# Mutating a nanobody against a Fokinia epimerase

The target was D-erythro-7,8-dihydroneopterin triphosphate 2'-epimerase from Fokinia, or possibly one domain of it.

Target sequence: MGLSDFSTAILRISQLALLVHLGCSKEERQFKQEVWIDVSLEFSTLPNACLDDRISSCVCYKSLCDKILLFAEKASFNTIERLAYAIYEIITDYIIKSSENPFKHAIEVDIHKKNTPTTAIREGAFFKLRINNDVNVFDTL

Starting nanobody (VHH): QVQLQESGGGLVQAGGSLRLSCAVSGISVSDLQVYWYRQAPGKQRELVAIIYIFADPNYADSAKGRFTISRDNTKNTVYLQMDNLKPEDTAVYYCNARNVSGRYWGQGTQVTVSS

Every structure and binding outcome here was computed, and none was measured. Residues are numbered sequentially along each chain, without an antibody numbering scheme.

The site was largely helical, with nonpolar groups lying among charged ones. The nanobody's CDR2 rested along the target's stretch from Arg82 to Lys97. Target Glu89 accepted hydrogen bonds from the backbone of binder residues 53 to 55 and from Gln33 in CDR1, while CDR3 reached target Tyr85, Tyr88 and Asn133.

## Design 1: Y52V

The CDR2 mutation Y52V sharply reduced predicted binding. The binder's Tyr52 had lain against target Glu89 and Asp93, and with valine the complex could not be modelled reliably. A short, branched side chain probably could not cover the helix surface as a flat ring did. The starting design was kept.

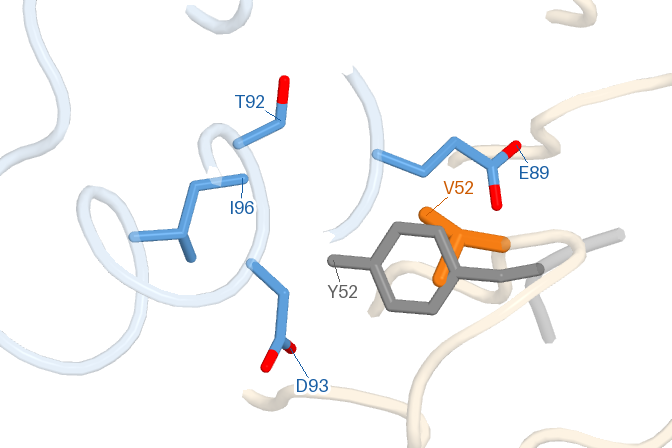
Y52V near target Glu89, Thr92, Asp93 and Ile96, with the old side chain in gray, the new one in orange and target residues in blue. Throughout, dashed lines are the polar contacts of just the one model drawn; the text counts only contacts that most of the models share.

## Design 2: R98F and V100Y

With R98F and V100Y in CDR3, the design came out behind in the prediction. Binder Arg98 had hydrogen-bonded to target Tyr88, Asn133 and the Asn132 backbone, and binder Val100 had touched target Tyr85. Phenylalanine cannot donate such bonds, which may have mattered, but the variant's placement was uncertain and either mutation could have been responsible. Both were dropped.

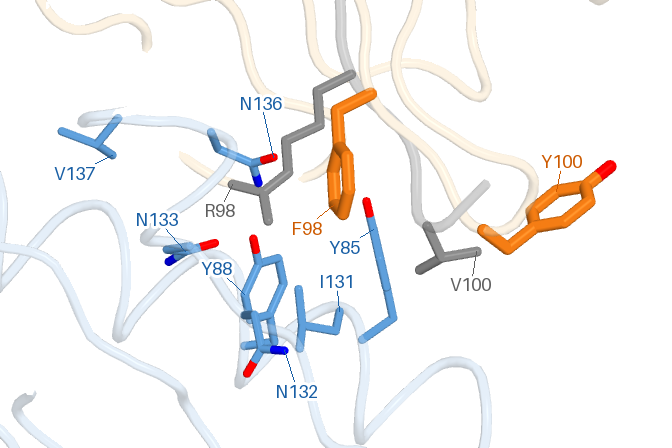
R98F and V100Y near target Tyr85, Tyr88, Asn132 and Asn133.

## Design 3: R98T and V100L

R98T and V100L, at the same positions, were predicted to destabilize the complex severely, and were discarded. No dependable binding geometry emerged. Threonine is polar but much shorter than arginine, so it may have fallen short of target Tyr88 and Asn133. The contribution of leucine could not be separated out.

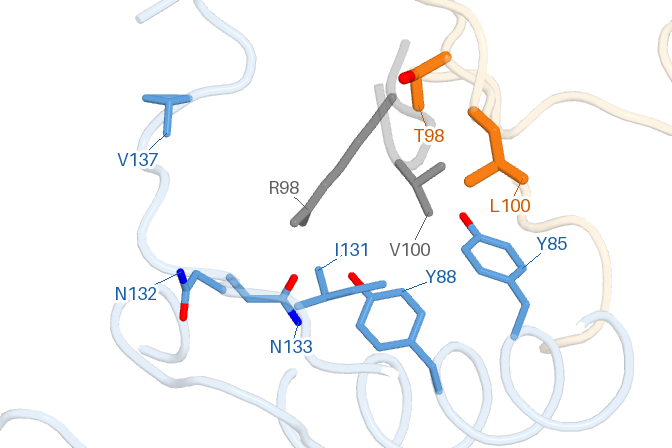
R98T and V100L beside target Tyr85, Tyr88, Ile131 and Asn133.

## Design 4: N99R

Computed binding went down with N99R in CDR3. Binder Asn99 had only grazed target Tyr85, and the variant had no trustworthy placement, so the contacts did not explain the loss. Asparagine stayed.

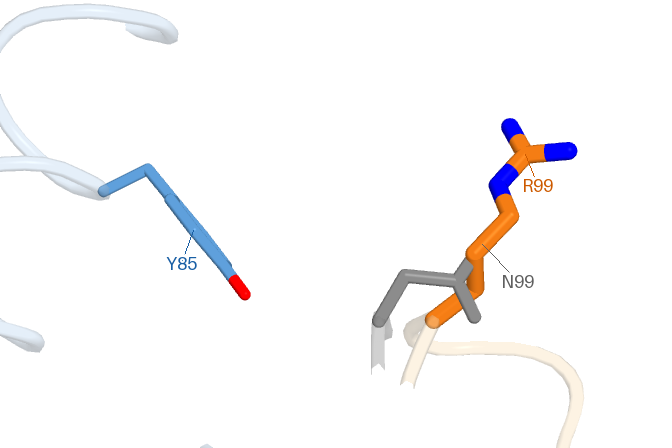
N99R next to target Tyr85.

## Design 5: Y35N

Y35N in CDR1 left predicted binding essentially unchanged. Neither residue made a consistent contact with the target. Binder Gln33 lost its hydrogen bond and other contact with target Glu89, apparently at little net cost. The starting design remained the best so far.

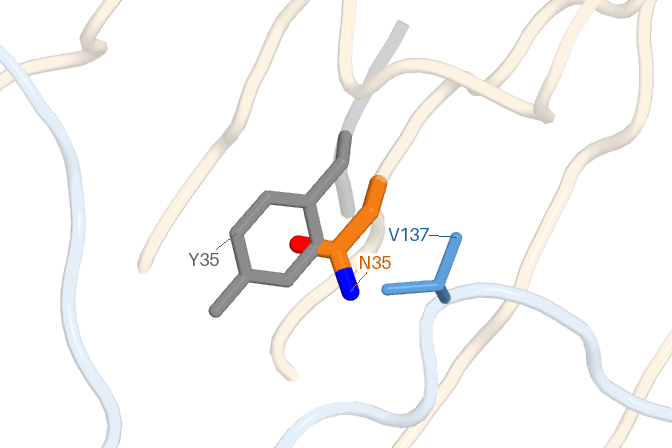
Y35N with target Val137.

## Design 6: Q33K and F54E

Q33K in CDR1 and F54E in CDR2 were expected to hurt badly. Binder Gln33 had bonded to target Glu89, while Phe54 had nestled among target Phe77, Arg82, Ala86 and Glu89. The variant could not be placed with confidence. Glutamate at 54 would bring a negative charge into a partly nonpolar patch beside Glu89, a plausible penalty, though the lysine may also have contributed. Neither was kept.

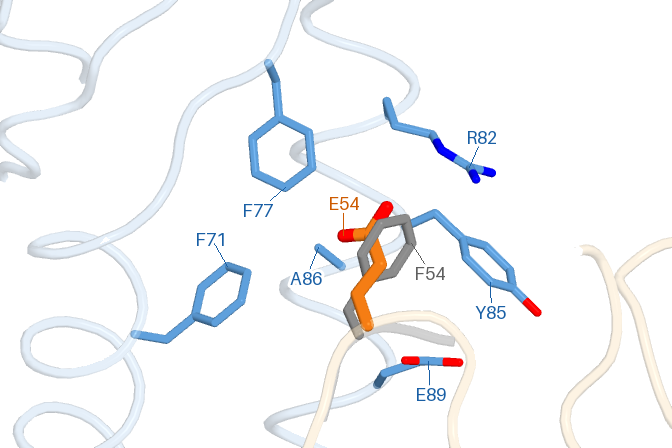
F54E, laid onto the earlier design's pose, among target Phe77, Arg82, Ala86 and Glu89.

## Design 7: Y52F and I53V

Y52F and I53V, both in CDR2, improved predicted binding. Binder Phe52 kept the contacts with target Glu89 and Asp93 and added Thr92. Val53 gave up isoleucine's side-chain contacts with target Tyr85 and Glu89 but retained the backbone bond to Glu89, and binder Gln33 gained a hydrogen bond to Tyr85.

Trimming a hydroxyl and a carbon may have let the loop settle more comfortably while preserving the ring. Neither mutation could be credited alone, and the pair became the best design so far.

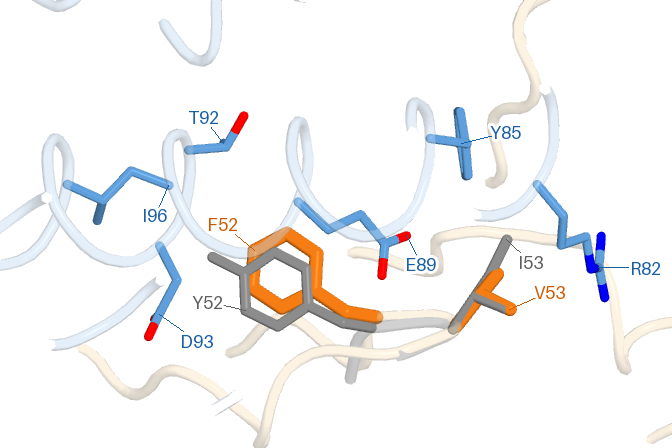
Y52F and I53V against target Tyr85, Glu89, Thr92 and Asp93.

## Design 8: F52I and A55G

Computed binding fell steeply with F52I and A55G in CDR2, and both were rejected. Binder Phe52 had covered target Glu89, Thr92 and Asp93, and Ala55 had touched Glu89 and bonded to it through the backbone. The new arrangement was uncertain. Losing the ring echoed Y52V, while glycine may have loosened the loop.

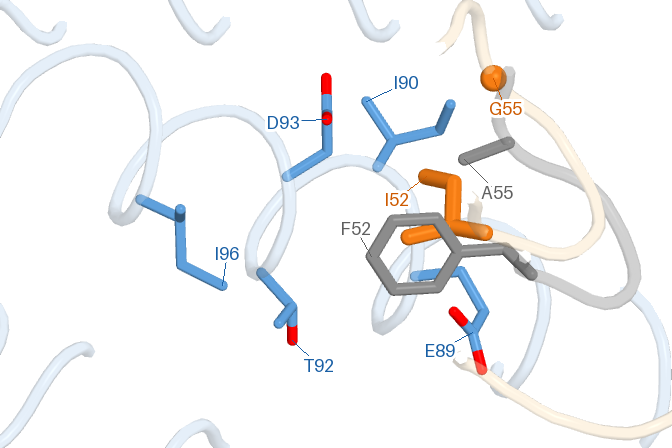
F52I and A55G near target Glu89, Ile90, Thr92 and Asp93.

## Design 9: D31L

D31L in CDR1 reduced predicted binding. In the best design so far, binder Asp31 formed a salt bridge with target Arg82, whereas leucine found no lasting partner. The lost charge pair was the likely cause, and aspartate was retained.

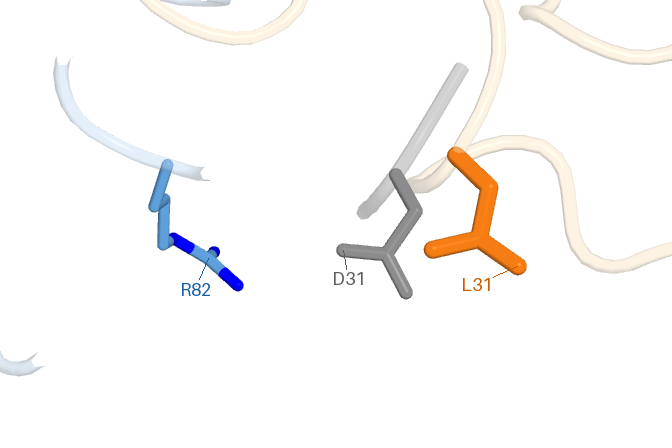
D31L opposite target Arg82.

## Design 10: F54V and A55I

F54V and A55I in CDR2 were predicted to stabilize the complex. Binder Val54 still met target Phe77, Arg82, Ala86 and Glu89, though no longer Tyr85. Ile55 reached target Phe71 and Ile90, which alanine had not, and both positions kept their backbone bonds to Glu89.

Elsewhere, binder Val100 moved from target Tyr85 to Ile131, and Asn58 settled against target Asp93. Binder Gln33 lost its bond to Tyr85 and its close packing with Glu89. Shifting bulk from 54 to 55 probably suited the hydrophobic surface better, although the mutations were not tested separately. Both were carried forward.

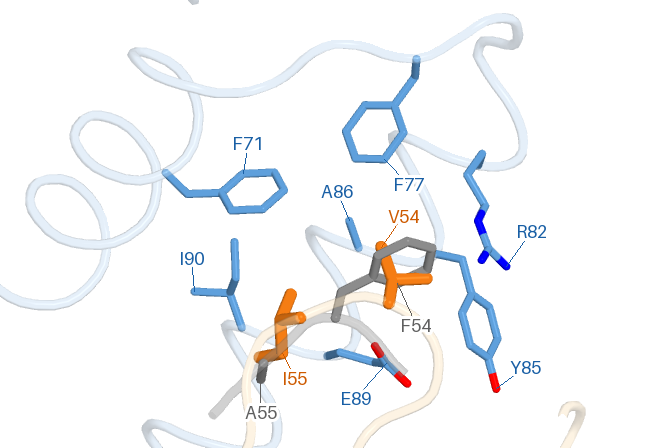
F54V and A55I among target Phe71, Phe77, Ala86, Glu89 and Ile90.

## Design 11: F52Y and I55W

Combining F52Y with I55W put the design far behind in the prediction, and both were dropped. The model gave no reliable orientation. Tryptophan may have been too large for the space by target Phe71 and Ile90 that binder Ile55 had occupied. Tyrosine at 52 had been compatible with the starting interface, but its share of this loss was unknown.

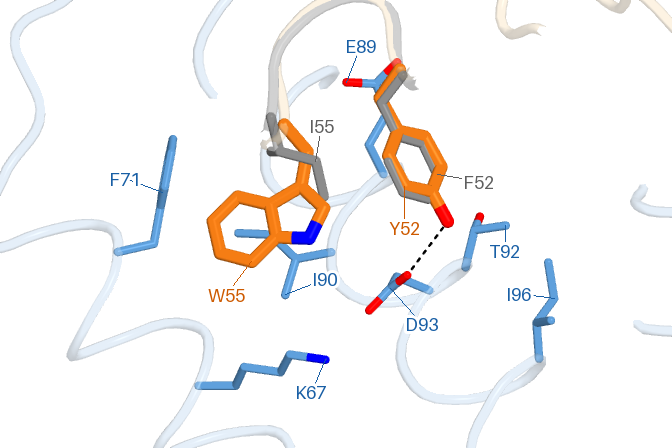
F52Y and I55W near target Phe71, Glu89, Ile90 and Asp93.

## Design 12: N58S

Computed binding went up with N58S in CDR2. Binder Asn58 had hydrogen-bonded to target Asp93 but merely rested against Lys97, whereas serine bonded to both. A hydroxyl can donate and accept hydrogen bonds, and this compact one seemed well placed between the acid and the base. Although framework Trp105 lost contact with target Leu141, this became the best design so far.

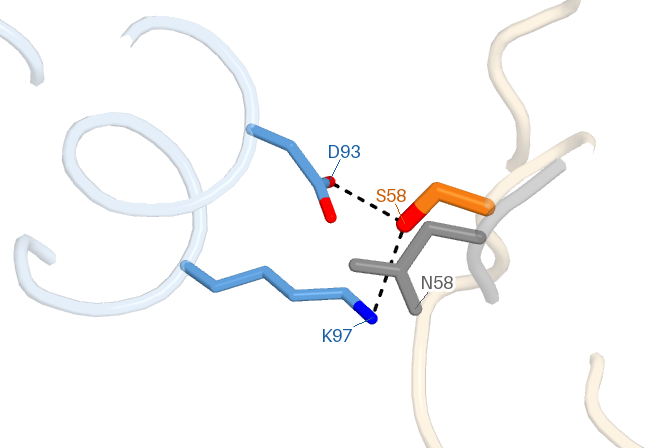
N58S beside target Asp93 and Lys97.

## Design 13: Y35H and S58A

Y35H in CDR1 and S58A in CDR2 greatly reduced predicted binding. Binder Tyr35 had by then come to lie against target Ile96, a contact histidine did not maintain. Ala58, lacking the hydroxyl, only brushed target Asp93 and Lys97. Binder Gln33 also lost its bond to target Glu89, and framework Lys64 no longer sat near the like-charged Lys97.

The missing serine bonds were a likely cost. Position 35 may have mattered too, since Y35N had been tolerated before the tyrosine touched the target. Neither mutation was kept.

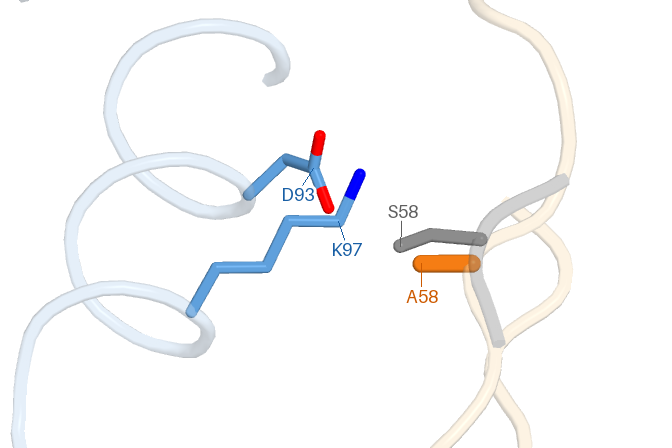
S58A with target Asp93 and Lys97.

## Design 14: R103Q

R103Q in CDR3 made little difference to computed binding. Binder Arg103 had hydrogen-bonded to the backbone of target Asp134, while glutamine leaned on target Val135 and Asn136 instead. One loop contact seemed to offset the other, and arginine stayed.

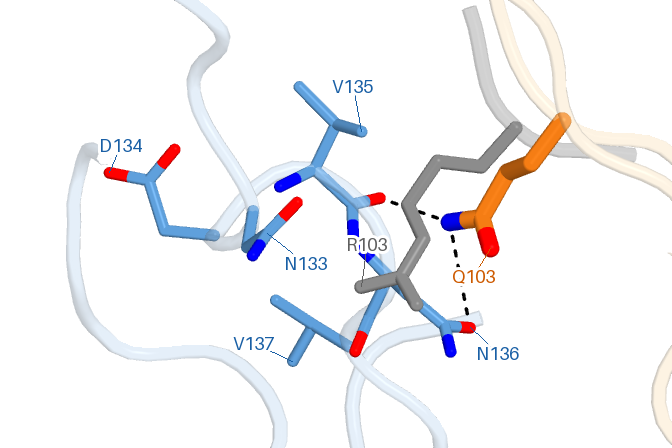
R103Q along the target loop containing Asp134, Val135 and Asn136.

## Design 15: V54P and R98W

V54P in CDR2 and R98W in CDR3 were predicted to destabilize the complex strongly, and were set aside. No convincing arrangement was found. Proline lacks the backbone NH needed for binder residue 54 to bond to target Glu89, and tryptophan might not reproduce binder Arg98's bond to target Asn133. Either could have accounted for the loss.

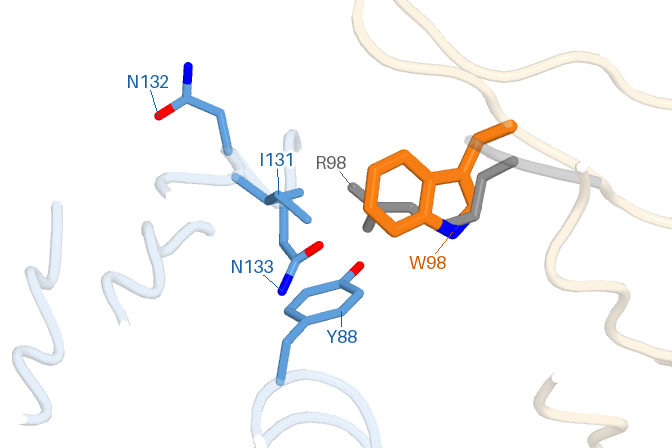
R98W, laid onto the earlier design's pose, near target Tyr88, Ile131 and Asn133.

## Design 16: V53A and S58N

Computed binding dropped markedly with V53A and S58N in CDR2. Like the valine it replaced, binder Ala53 touched target Tyr85 and kept the backbone bond to Glu89. Asn58 bonded to target Asp93 but not Lys97, and binder Lys64 moved away from Lys97.

Undoing N58S probably explained part of the drop. Alanine may also have supported the loop less well, though its contacts did not show this. The best design so far stood.

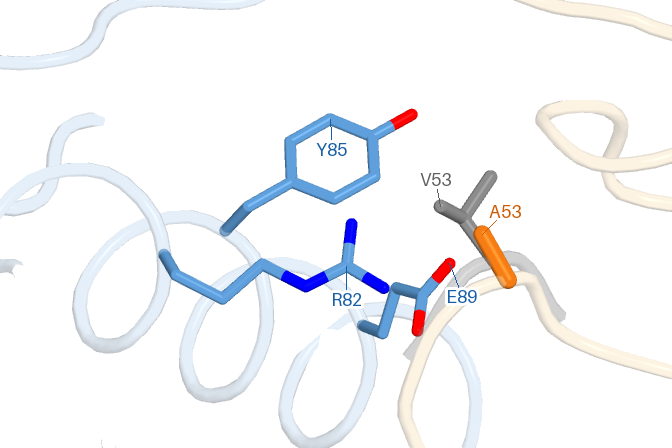
V53A near target Arg82, Tyr85 and Glu89.

## Design 17: Q33Y and V54W

Q33Y in CDR1 and V54W in CDR2 were expected to hurt substantially, and were rejected. The variant's position on the target was unresolved. Tyrosine may have disrupted binder Gln33's bond to target Glu89. Tryptophan may have overfilled the patch by target Phe77 and Ala86, which had accommodated both phenylalanine and valine.

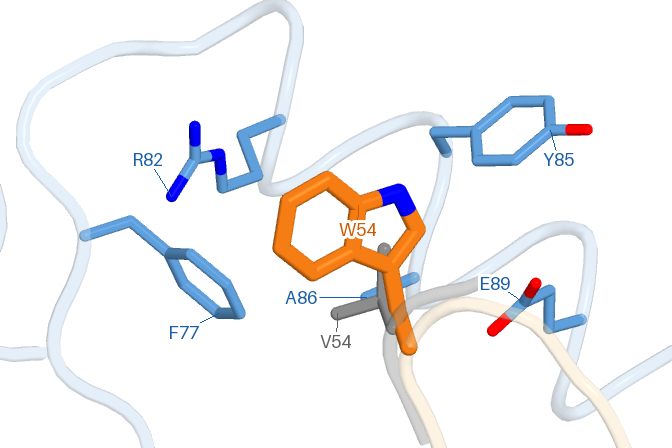
V54W among target Phe77, Arg82, Ala86 and Glu89.

## The best design and what the target wants

Design 12 was the best overall, with predicted binding far above the start and a confidently modelled interface. It carried Y52F, I53V, F54V, A55I and N58S, all in CDR2.

Final sequence: QVQLQESGGGLVQAGGSLRLSCAVSGISVSDLQVYWYRQAPGKQRELVAIIFVVIDPSYADSAKGRFTISRDNTKNTVYLQMDNLKPEDTAVYYCNARNVSGRYWGQGTQVTVSS

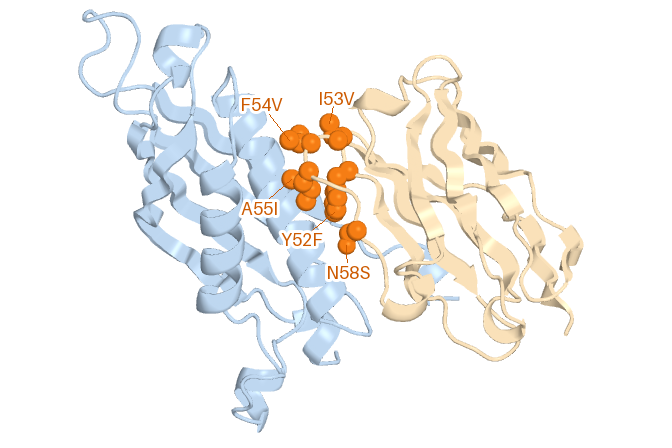
The final complex, with the target in pale blue, the binder in pale orange and side chains that differ from the start as orange spheres.

The predictions favor a CDR2 whose backbone at 53 to 55 hydrogen-bonds to target Glu89, supported by binder Gln33. Around that anchor, they favor an aromatic ring at 52, valines at 53 and 54, and isoleucine at 55 reaching target Phe71 and Ile90. The valines and isoleucine arrived in paired changes, so they are best supported as a set.

Single mutations support a small hydroxyl at binder position 58, bridging target Asp93 and Lys97, and an acid at 31, which can pair with target Arg82. Arg98, bonded to target Asn133, and Asn99 appear worth keeping, while 103 tolerates glutamine.

The predictions disfavor branched aliphatic residues at 52. With less certainty, because the mutations came in pairs, they also argue against an acid, proline or tryptophan at 54, glycine or tryptophan at 55, alanine at 53 or 58, and replacing Arg98.